# Binder side chains at the W73 face of a Knr4/Smi1-like domain

A loop tryptophan with a tyrosine beside it marks this site on the Knr4/Smi1-like domain-containing protein from Moraxella. Acidic residues lie around the pair, with a few arginines among them. The binder is a 69-residue miniprotein that meets this surface with its strands and loops.

Target sequence: MKQLKILDDNGQTDIQLIRDFEEEYNITLPTPYVELISRHNGLRLYNNRFEFVDIEGTIDSTEIYFLIFGDAWYDKIVDYQWSGDPYEHENIIPFGINALGDRICFDYRQDLSSNNPPVCLVDCEDTFTDEHGQEKMVIFPVANSFDEFLDMLYEESE

Starting binder sequence: MKKRRKTAEVTLEDPDAEIVGLLRAPPDAKIEQDGNTLTVTVNSSDRTRVTVMYEDSDGKKYQLRVRIA

A model of the two together, with the target as the first chain:
Amino acid sequence: MKQLKILDDNGQTDIQLIRDFEEEYNITLPTPYVELISRHNGLRLYNNRFEFVDIEGTIDSTEIYFLIFGDAWYDKIVDYQWSGDPYEHENIIPFGINALGDRICFDYRQDLSSNNPPVCLVDCEDTFTDEHGQEKMVIFPVANSFDEFLDMLYEESE
Amino acid sequence: MKKRRKTAEVTLEDPDAEIVGLLRAPPDAKIEQDGNTLTVTVNSSDRTRVTVMYEDSDGKKYQLRVRIA
């Protein structure tokens, strides 16, 4: 397992805030995520970059800033959840954001009862037209689990 | 891809503003303050902007997007 190189955090998370979030969205967050953010709310890493395959099949990269539980004036996890707009997907739960505003998410679409969902990147700009004629935000698969996502994180080279 | 040092200088309108930090900046970003003039330095291969967080003397909060070179 690759070591996380912690830059900063907002301290410990009140576990009740995490449990309330799970109840509100009717999900179970992955145990390694809960353990990590319980100690490091709003986690910021030196090794925060990851690769993904864009719509054209080209390898691209971006970064994660973990969203924050509780009282914060920026990057609050509750503020980055979906509002029910037609472009949005159900059962996708943002837990991070990049500098562009794309969301890094747990993807519960295949199994809402999972405690180990895949991780995906939801593009803040691009849409596609689905099989019903509805425009939807583009989704890129990133990792098959949160542990796999953490293992792929790297630090931009000098 | 290699990081490049990028620097921007910006002057805040409020001379009493208090810098809180940078929002979602590259890990090694720095802010240096001289009065109400800020010098922001980042090392990044692809960033063209950073956001400065600051408070005015009344405690009102601001996010200022700064173009970097």

The tryptophan is W73 and its neighbor Y74. Both structures and outcomes here are computed, not measured: they are likely, but remain unverified predictions from a structural model. Each trial altered the best design so far, called the baseline, and only a set of replacements predicted to improve on it was carried forward.

## The W73 and Y74 face and the acidic C-terminal loop

Trial 1 combined L23M, K61E and Q63I, all on binder strands. L23 had rested on the target's Y74 and K61 on W73, while Q63 only grazed both. Together the replacements were predicted to be strongly deleterious, and the baseline stayed. The model gave no reliable placement for the new side chains. One likely factor is K61E, which puts a negative charge on a binder facing a largely acidic site.

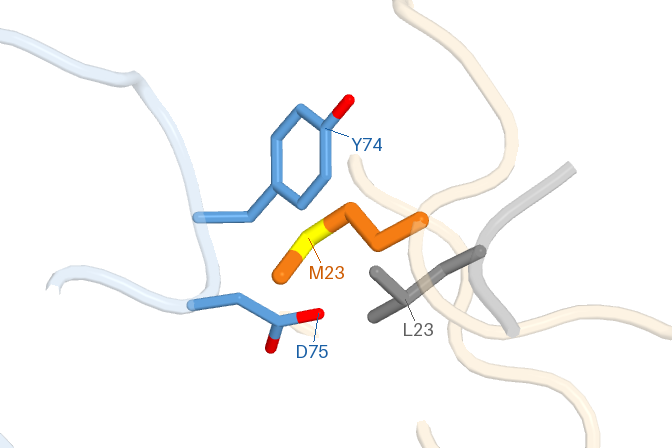
Close-up of L23M, with the old side chain in gray, the new one in orange and the target's Y74 and D75 in blue. Here and below, any dashes link polar atoms that lie close in one sampled model; the text goes by what most predictions agree on, which may be fewer bonds.

Trial 2 combined K3H, D46N and R47T, all in binder loops. K3 had lain along the target's E156, S157 and E158, with a backbone-to-backbone hydrogen bond to S157. D46 had formed a salt bridge with the target's R49 but sat near E156, a like charge. R47 had paired with E63, hydrogen-bonded to Y65 and touched A99. Computed binding went down sharply, so the baseline was kept. No trustworthy contacts emerged; R47T probably hurt by removing the charge that had paired with E63.

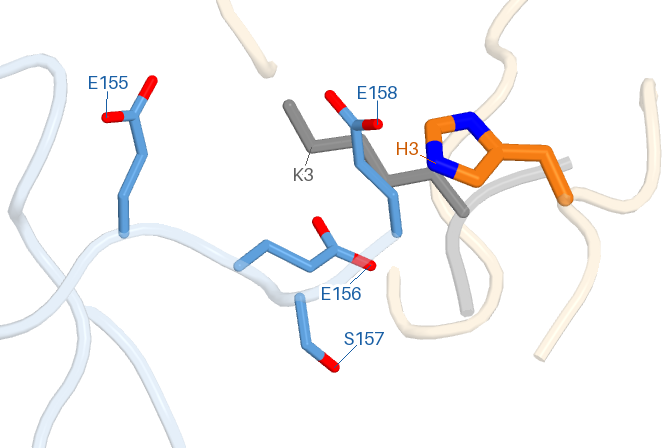
Close-up of K3H near the target's E155, E156, S157 and E158.

Trial 3 combined K3L, V20L, R47K and L64H. K3 and R47 had the contacts just described, V20 had rested on W73, and L64 had no steady contact. The set was disfavored by the calculation, plainly but less severely, and was not kept. L3 held on to E156 alone, K47 found no steady partner, and H64 remained without one. L20 still met W73, and Q63 gained a hydrogen bond to the backbone of W73, but D46 lost its salt bridge with R49 and K2 its contact with E158. An uncharged leucine probably suits the acidic loop less well than lysine.

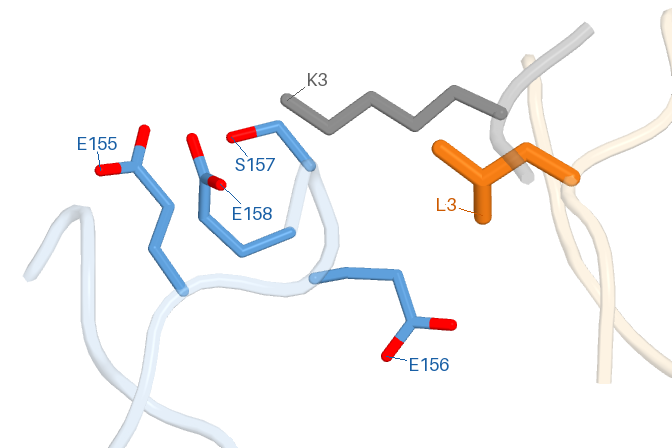
Close-up of K3L near the target's E155, E156, S157 and E158.

## From the C-terminal loop across to Y65 and D75

Trial 4 combined M1W, L23R, R47K and M53L. M1 had made a backbone hydrogen bond to the target's S157, L23 had covered Y74, R47 had bridged to E63, and M53 had spanned W73 and Y74. The modelled interaction got much weaker, leaving the baseline as it was. The new positions could not be placed dependably. L23R may have contributed by setting a charge where an uncharged side chain had met Y74.

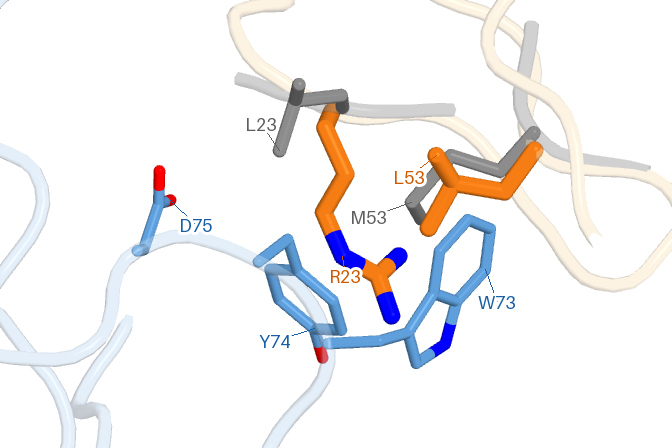
Close-up of M53L and L23R, laid onto the earlier design's pose, near the target's W73, Y74 and D75.

Trial 5 combined S44T, R47K and Q63L. S44 had brushed E156, R47 had held E63 and Y65, and Q63 had grazed W73 and Y74. Predicted binding was plainly weaker, and the baseline did not change. No dependable contacts were modelled for the three. Q63L gives up a polar group at the edge of the W73 face, a possible cost, though the effects cannot be separated.

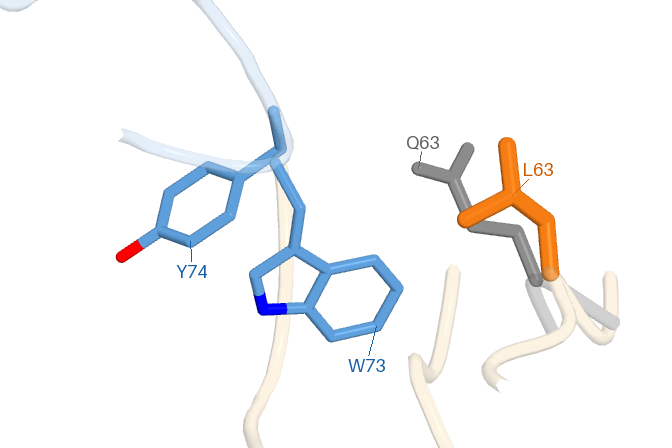
Close-up of Q63L, laid onto the earlier design's pose, near the target's W73 and Y74.

Trial 6 combined K3G, R24I and M53Y. K3 had run along the acidic loop, and M53 had covered W73 and Y74. R24, in a binder loop, had made a salt bridge with the target's D75 while touching Y65 and hydrogen-bonding to it through its backbone. The calculation strongly disfavored the set, which was dropped. The new side chains had no settled position. K3G and R24I both remove positive charges that had faced acidic residues, a likely source of the loss.

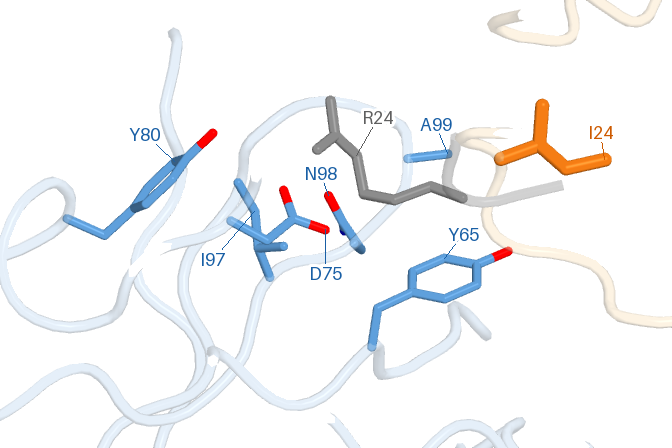
Close-up of R24I, laid onto the earlier design's pose, near the target's Y65, D75, Y80, I97, N98 and A99.

## The E156 and R49 corner

Trial 7 combined I31V, S44T, S45A and D46F. I31 had no steady contact, and S44 only brushed E156. S45 had hydrogen-bonded to E156 through both its backbone and its side chain, and D46 had paired with the target's R49 while sitting close to E156. The set was predicted to be strongly beneficial and became the new baseline. T44 now hydrogen-bonded to E156, A45 kept its backbone bond there, and F46 lay against both R49 and E156; V31 touched nothing. Elsewhere, L23 gained a backbone hydrogen bond to R44 and the binder's own R49 reached L100, while M1 and K3 lost their backbone bonds to S157. The broad aromatic ring of F46, with no negative charge to repel E156, may explain part of the gain.

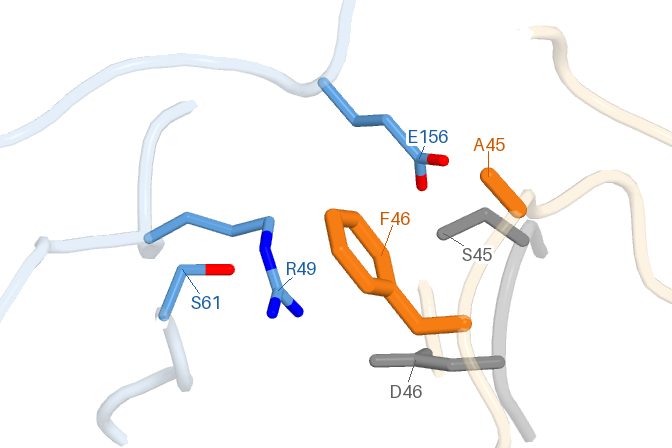
Close-up of D46F and S45A near the target's R49, S61 and E156.

Trial 8 combined L23T, R49Y and Y62R, all on binder strands. L23 had covered Y74 and bonded to R44 through its backbone, the binder's R49 had rested on the target's L100, and Y62 had no steady contact. Computed binding fell by a large margin, and the baseline stood. With no reliable contacts for the new residues, the loss cannot be assigned to any one of them.

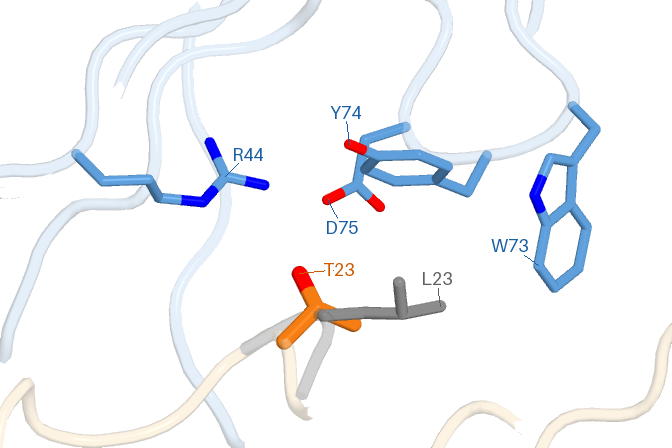
Close-up of L23T, laid onto the earlier design's pose, near the target's R44, W73, Y74 and D75.

Trial 9 combined K3H, F46R and R49K. K3 had lain along the acidic loop, its side chain hydrogen-bonded to the backbone of E156. F46 had covered the target's R49 and E156, and the binder's R49 had touched L100. The combination was predicted to be strongly deleterious and was not adopted. The model left all three without a firm placement. F46R probably hurt by bringing a positive charge up to the target's R49 in place of an aromatic ring.

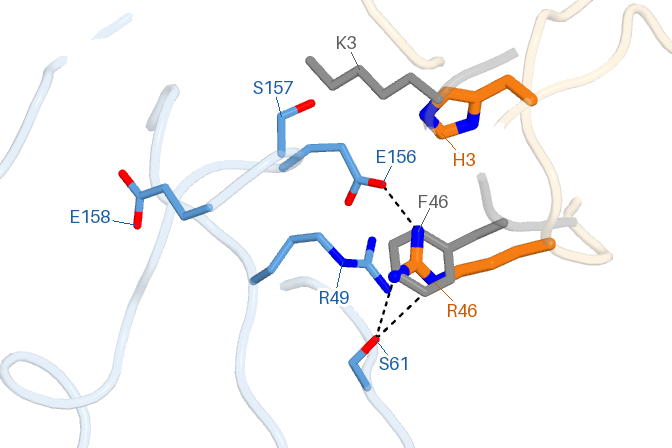
Close-up of F46R and K3H near the target's R49, S61, E156, S157 and E158.

## Back across the W73 and Y74 face

Trial 10 combined A45V, M53E and Q63N. A45 had bonded to E156 through its backbone, M53 had rested on W73, and Q63 had grazed W73 and Y74. Predicted binding was far weaker, so nothing was carried forward. Again no dependable contacts were found. M53E likely counted against the set, since it puts a negative charge where a nonpolar side chain had met W73.

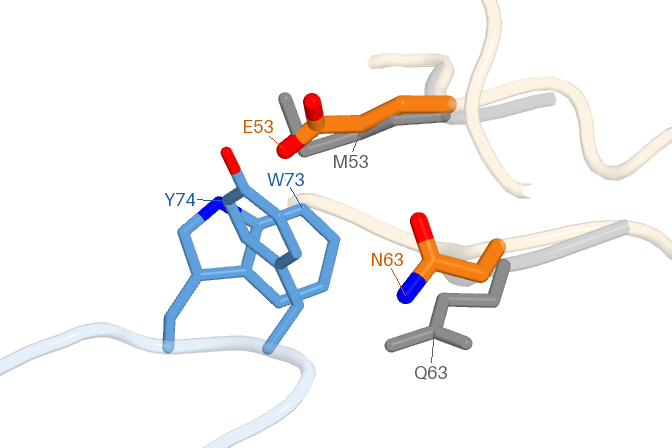
Close-up of Q63N and M53E, laid onto the earlier design's pose, near the target's W73 and Y74.

Trial 11 combined L23I, N43D, T44S and A45S. L23 had touched Y74 and bonded to R44, N43 had brushed E156, and T44 and A45 had each hydrogen-bonded to E156. The modelled interaction got plainly weaker, and the baseline remained. Yet every earlier contact survived, and S45 even added a side-chain hydrogen bond to E156. The contacts therefore do not explain the loss.

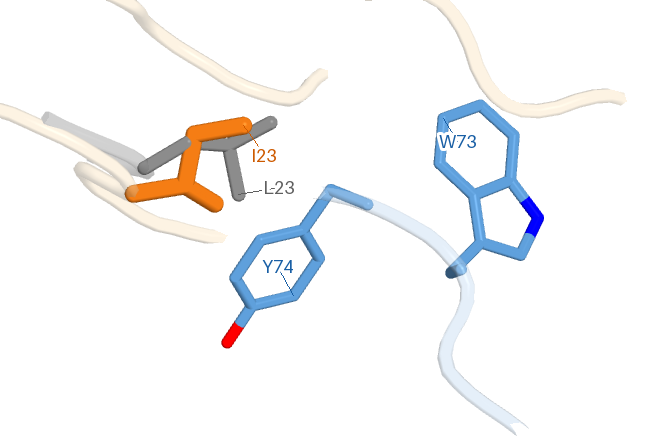
Close-up of L23I near the target's W73 and Y74.

Trial 12 combined L23Y, F46L and K61N. L23 had the contacts above, F46 had covered the target's R49 and E156, and K61 had rested on W73. The set was strongly disfavored by the calculation and was set aside. Y23 kept Y74 but lost the backbone bond to R44, whereas L46 and N61 kept their partners. Losing the aromatic ring at position 46 may matter, but the contacts alone do not account for so large a drop.

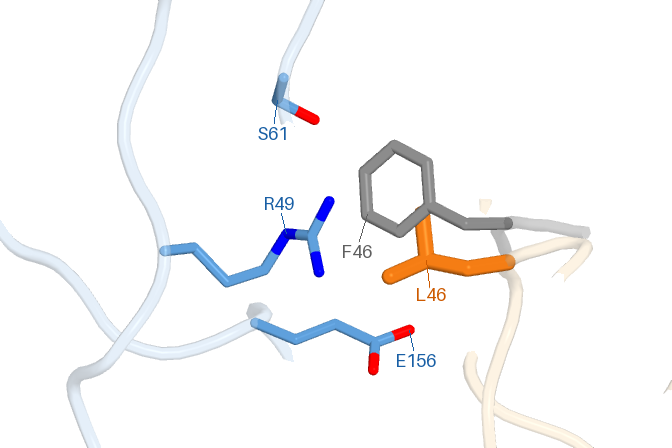
Close-up of F46L near the target's R49, S61 and E156.

## The Y46 and Y65 loops and the D75 pocket

Trial 13 combined P26R, P27I, M53V and K61M. In the binder's loop, P26 had skimmed the target's Y65 and P27 had rested on Y46, while M53 and K61 had both met W73. Computed binding dropped greatly, and the baseline was retained. None of the four new residues was placed with confidence. Valine is smaller than methionine and so probably offers W73 less surface.

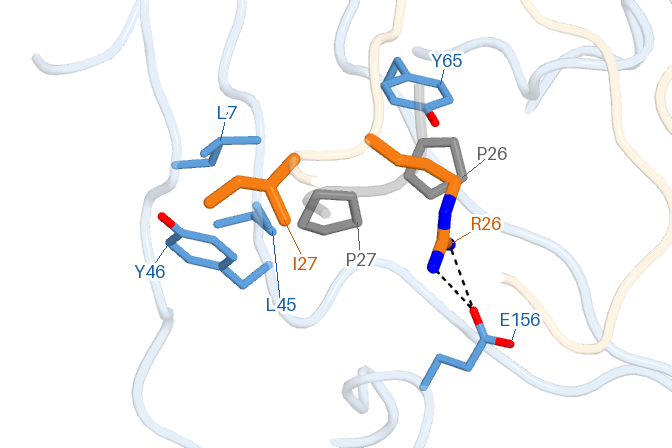
Close-up of P27I and P26R near the target's L7, L45, Y46, Y65 and E156.

Trial 14 combined K3T, R24V, T44Y and Q63W. K3 had followed the acidic loop, R24 had paired with D75 and touched Y65 and I97, T44 had bonded to E156, and Q63 had grazed W73 and Y74. The replacements were predicted to be highly deleterious, and the baseline was unchanged. No settled contacts replaced the old ones. Two positive charges facing acidic residues had gone, which probably weighed on the result.

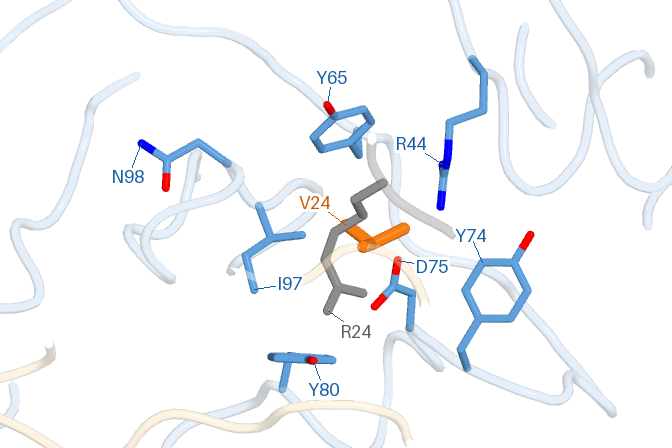
Close-up of R24V near the target's R44, Y65, Y74, D75, Y80, I97 and N98.

Trial 15 combined E18Q, V20L and L23T on one binder strand. E18 and V20 had no steady contact in this baseline, while L23 had covered Y74 and bonded to R44 through its backbone. Predicted binding was plainly stronger, and the set became the baseline. T23 hydrogen-bonded to both R44 and D75 while still touching Y74, L20 now met W73, and Q18 touched nothing. A small polar side chain plausibly suits the charged pair beside Y74.

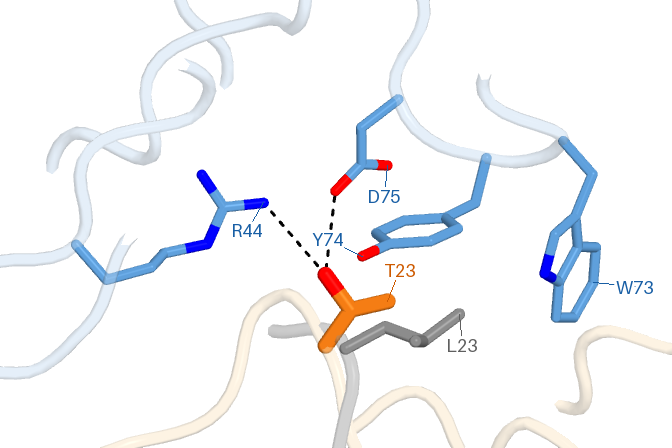
Close-up of L23T near the target's R44, W73, Y74 and D75.

Trial 16 combined K3L, R24S, A25L and F46S. K3 had made a salt bridge with E158, R24 one with D75, A25 had bonded to Y65 through its backbone, and F46 had covered the target's R49 and E156. The modelled interaction became far weaker, and the set was rejected. No reliable contacts were recovered. The likely reason is the loss of two well-matched positive charges and an aromatic ring together.

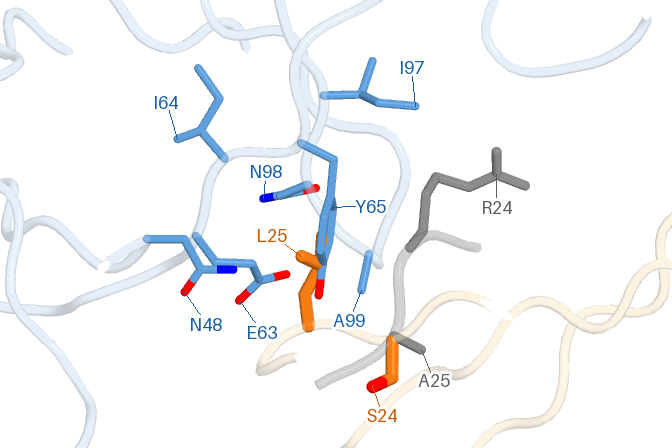
Close-up of R24S and A25L, laid onto the earlier design's pose, near the target's N48, E63, I64, Y65, I97, N98 and A99.

## What this target favors in a binder

The best design overall was the one from trial 15, which carries the replacements of trials 7 and 15 and is predicted to bind far better than the start.

Final binder sequence: MKKRRKTAEVTLEDPDAQILGLTRAPPDAKVEQDGNTLTVTVNTAFRTRVTVMYEDSDGKKYQLRVRIA

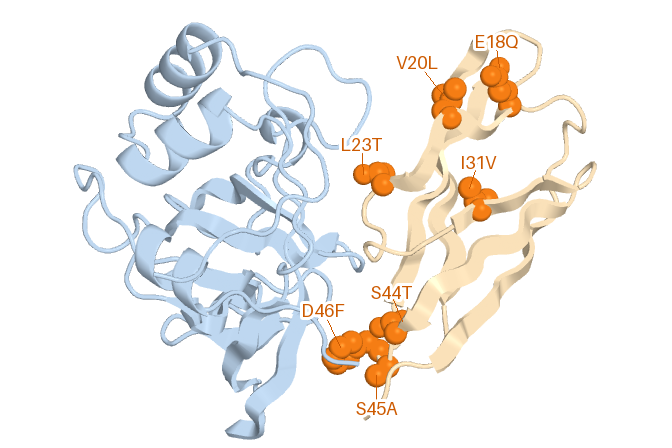
The whole final complex, with the target in pale blue, the binder in pale orange and the side chains that differ from the start as orange spheres.

The predictions favor positive charge opposite the target's acids. K3 facing E156 and E158, and R24 facing D75, were never replaced without a loss, although other replacements always came along. R47 followed the same pattern, but it has no listed contact in the final design, so its role is less certain.

At the corner formed by the target's R49 and E156, an aromatic F46 is favored over the aspartate, asparagine, arginine, leucine or serine tried there. T44 and A45 beside it keep hydrogen bonds to E156, and the sets that altered them further did worse.

Against W73 and Y74, the model favors L20, M53, K61 and Q63, a mix of nonpolar and polar side chains. Acidic replacements at 53 and 61 came only in losing sets. T23 links R44 and D75, yet L23T also appeared in a losing set, so its benefit may depend on its companions.

P27 against L7 and Y46, and the binder's R49 against L100, are best left alone on this evidence. R65, which reaches the backbone of A99 and L100, was never tested. Most replacements were tried only in groups, so these preferences are better taken as starting points than as rules.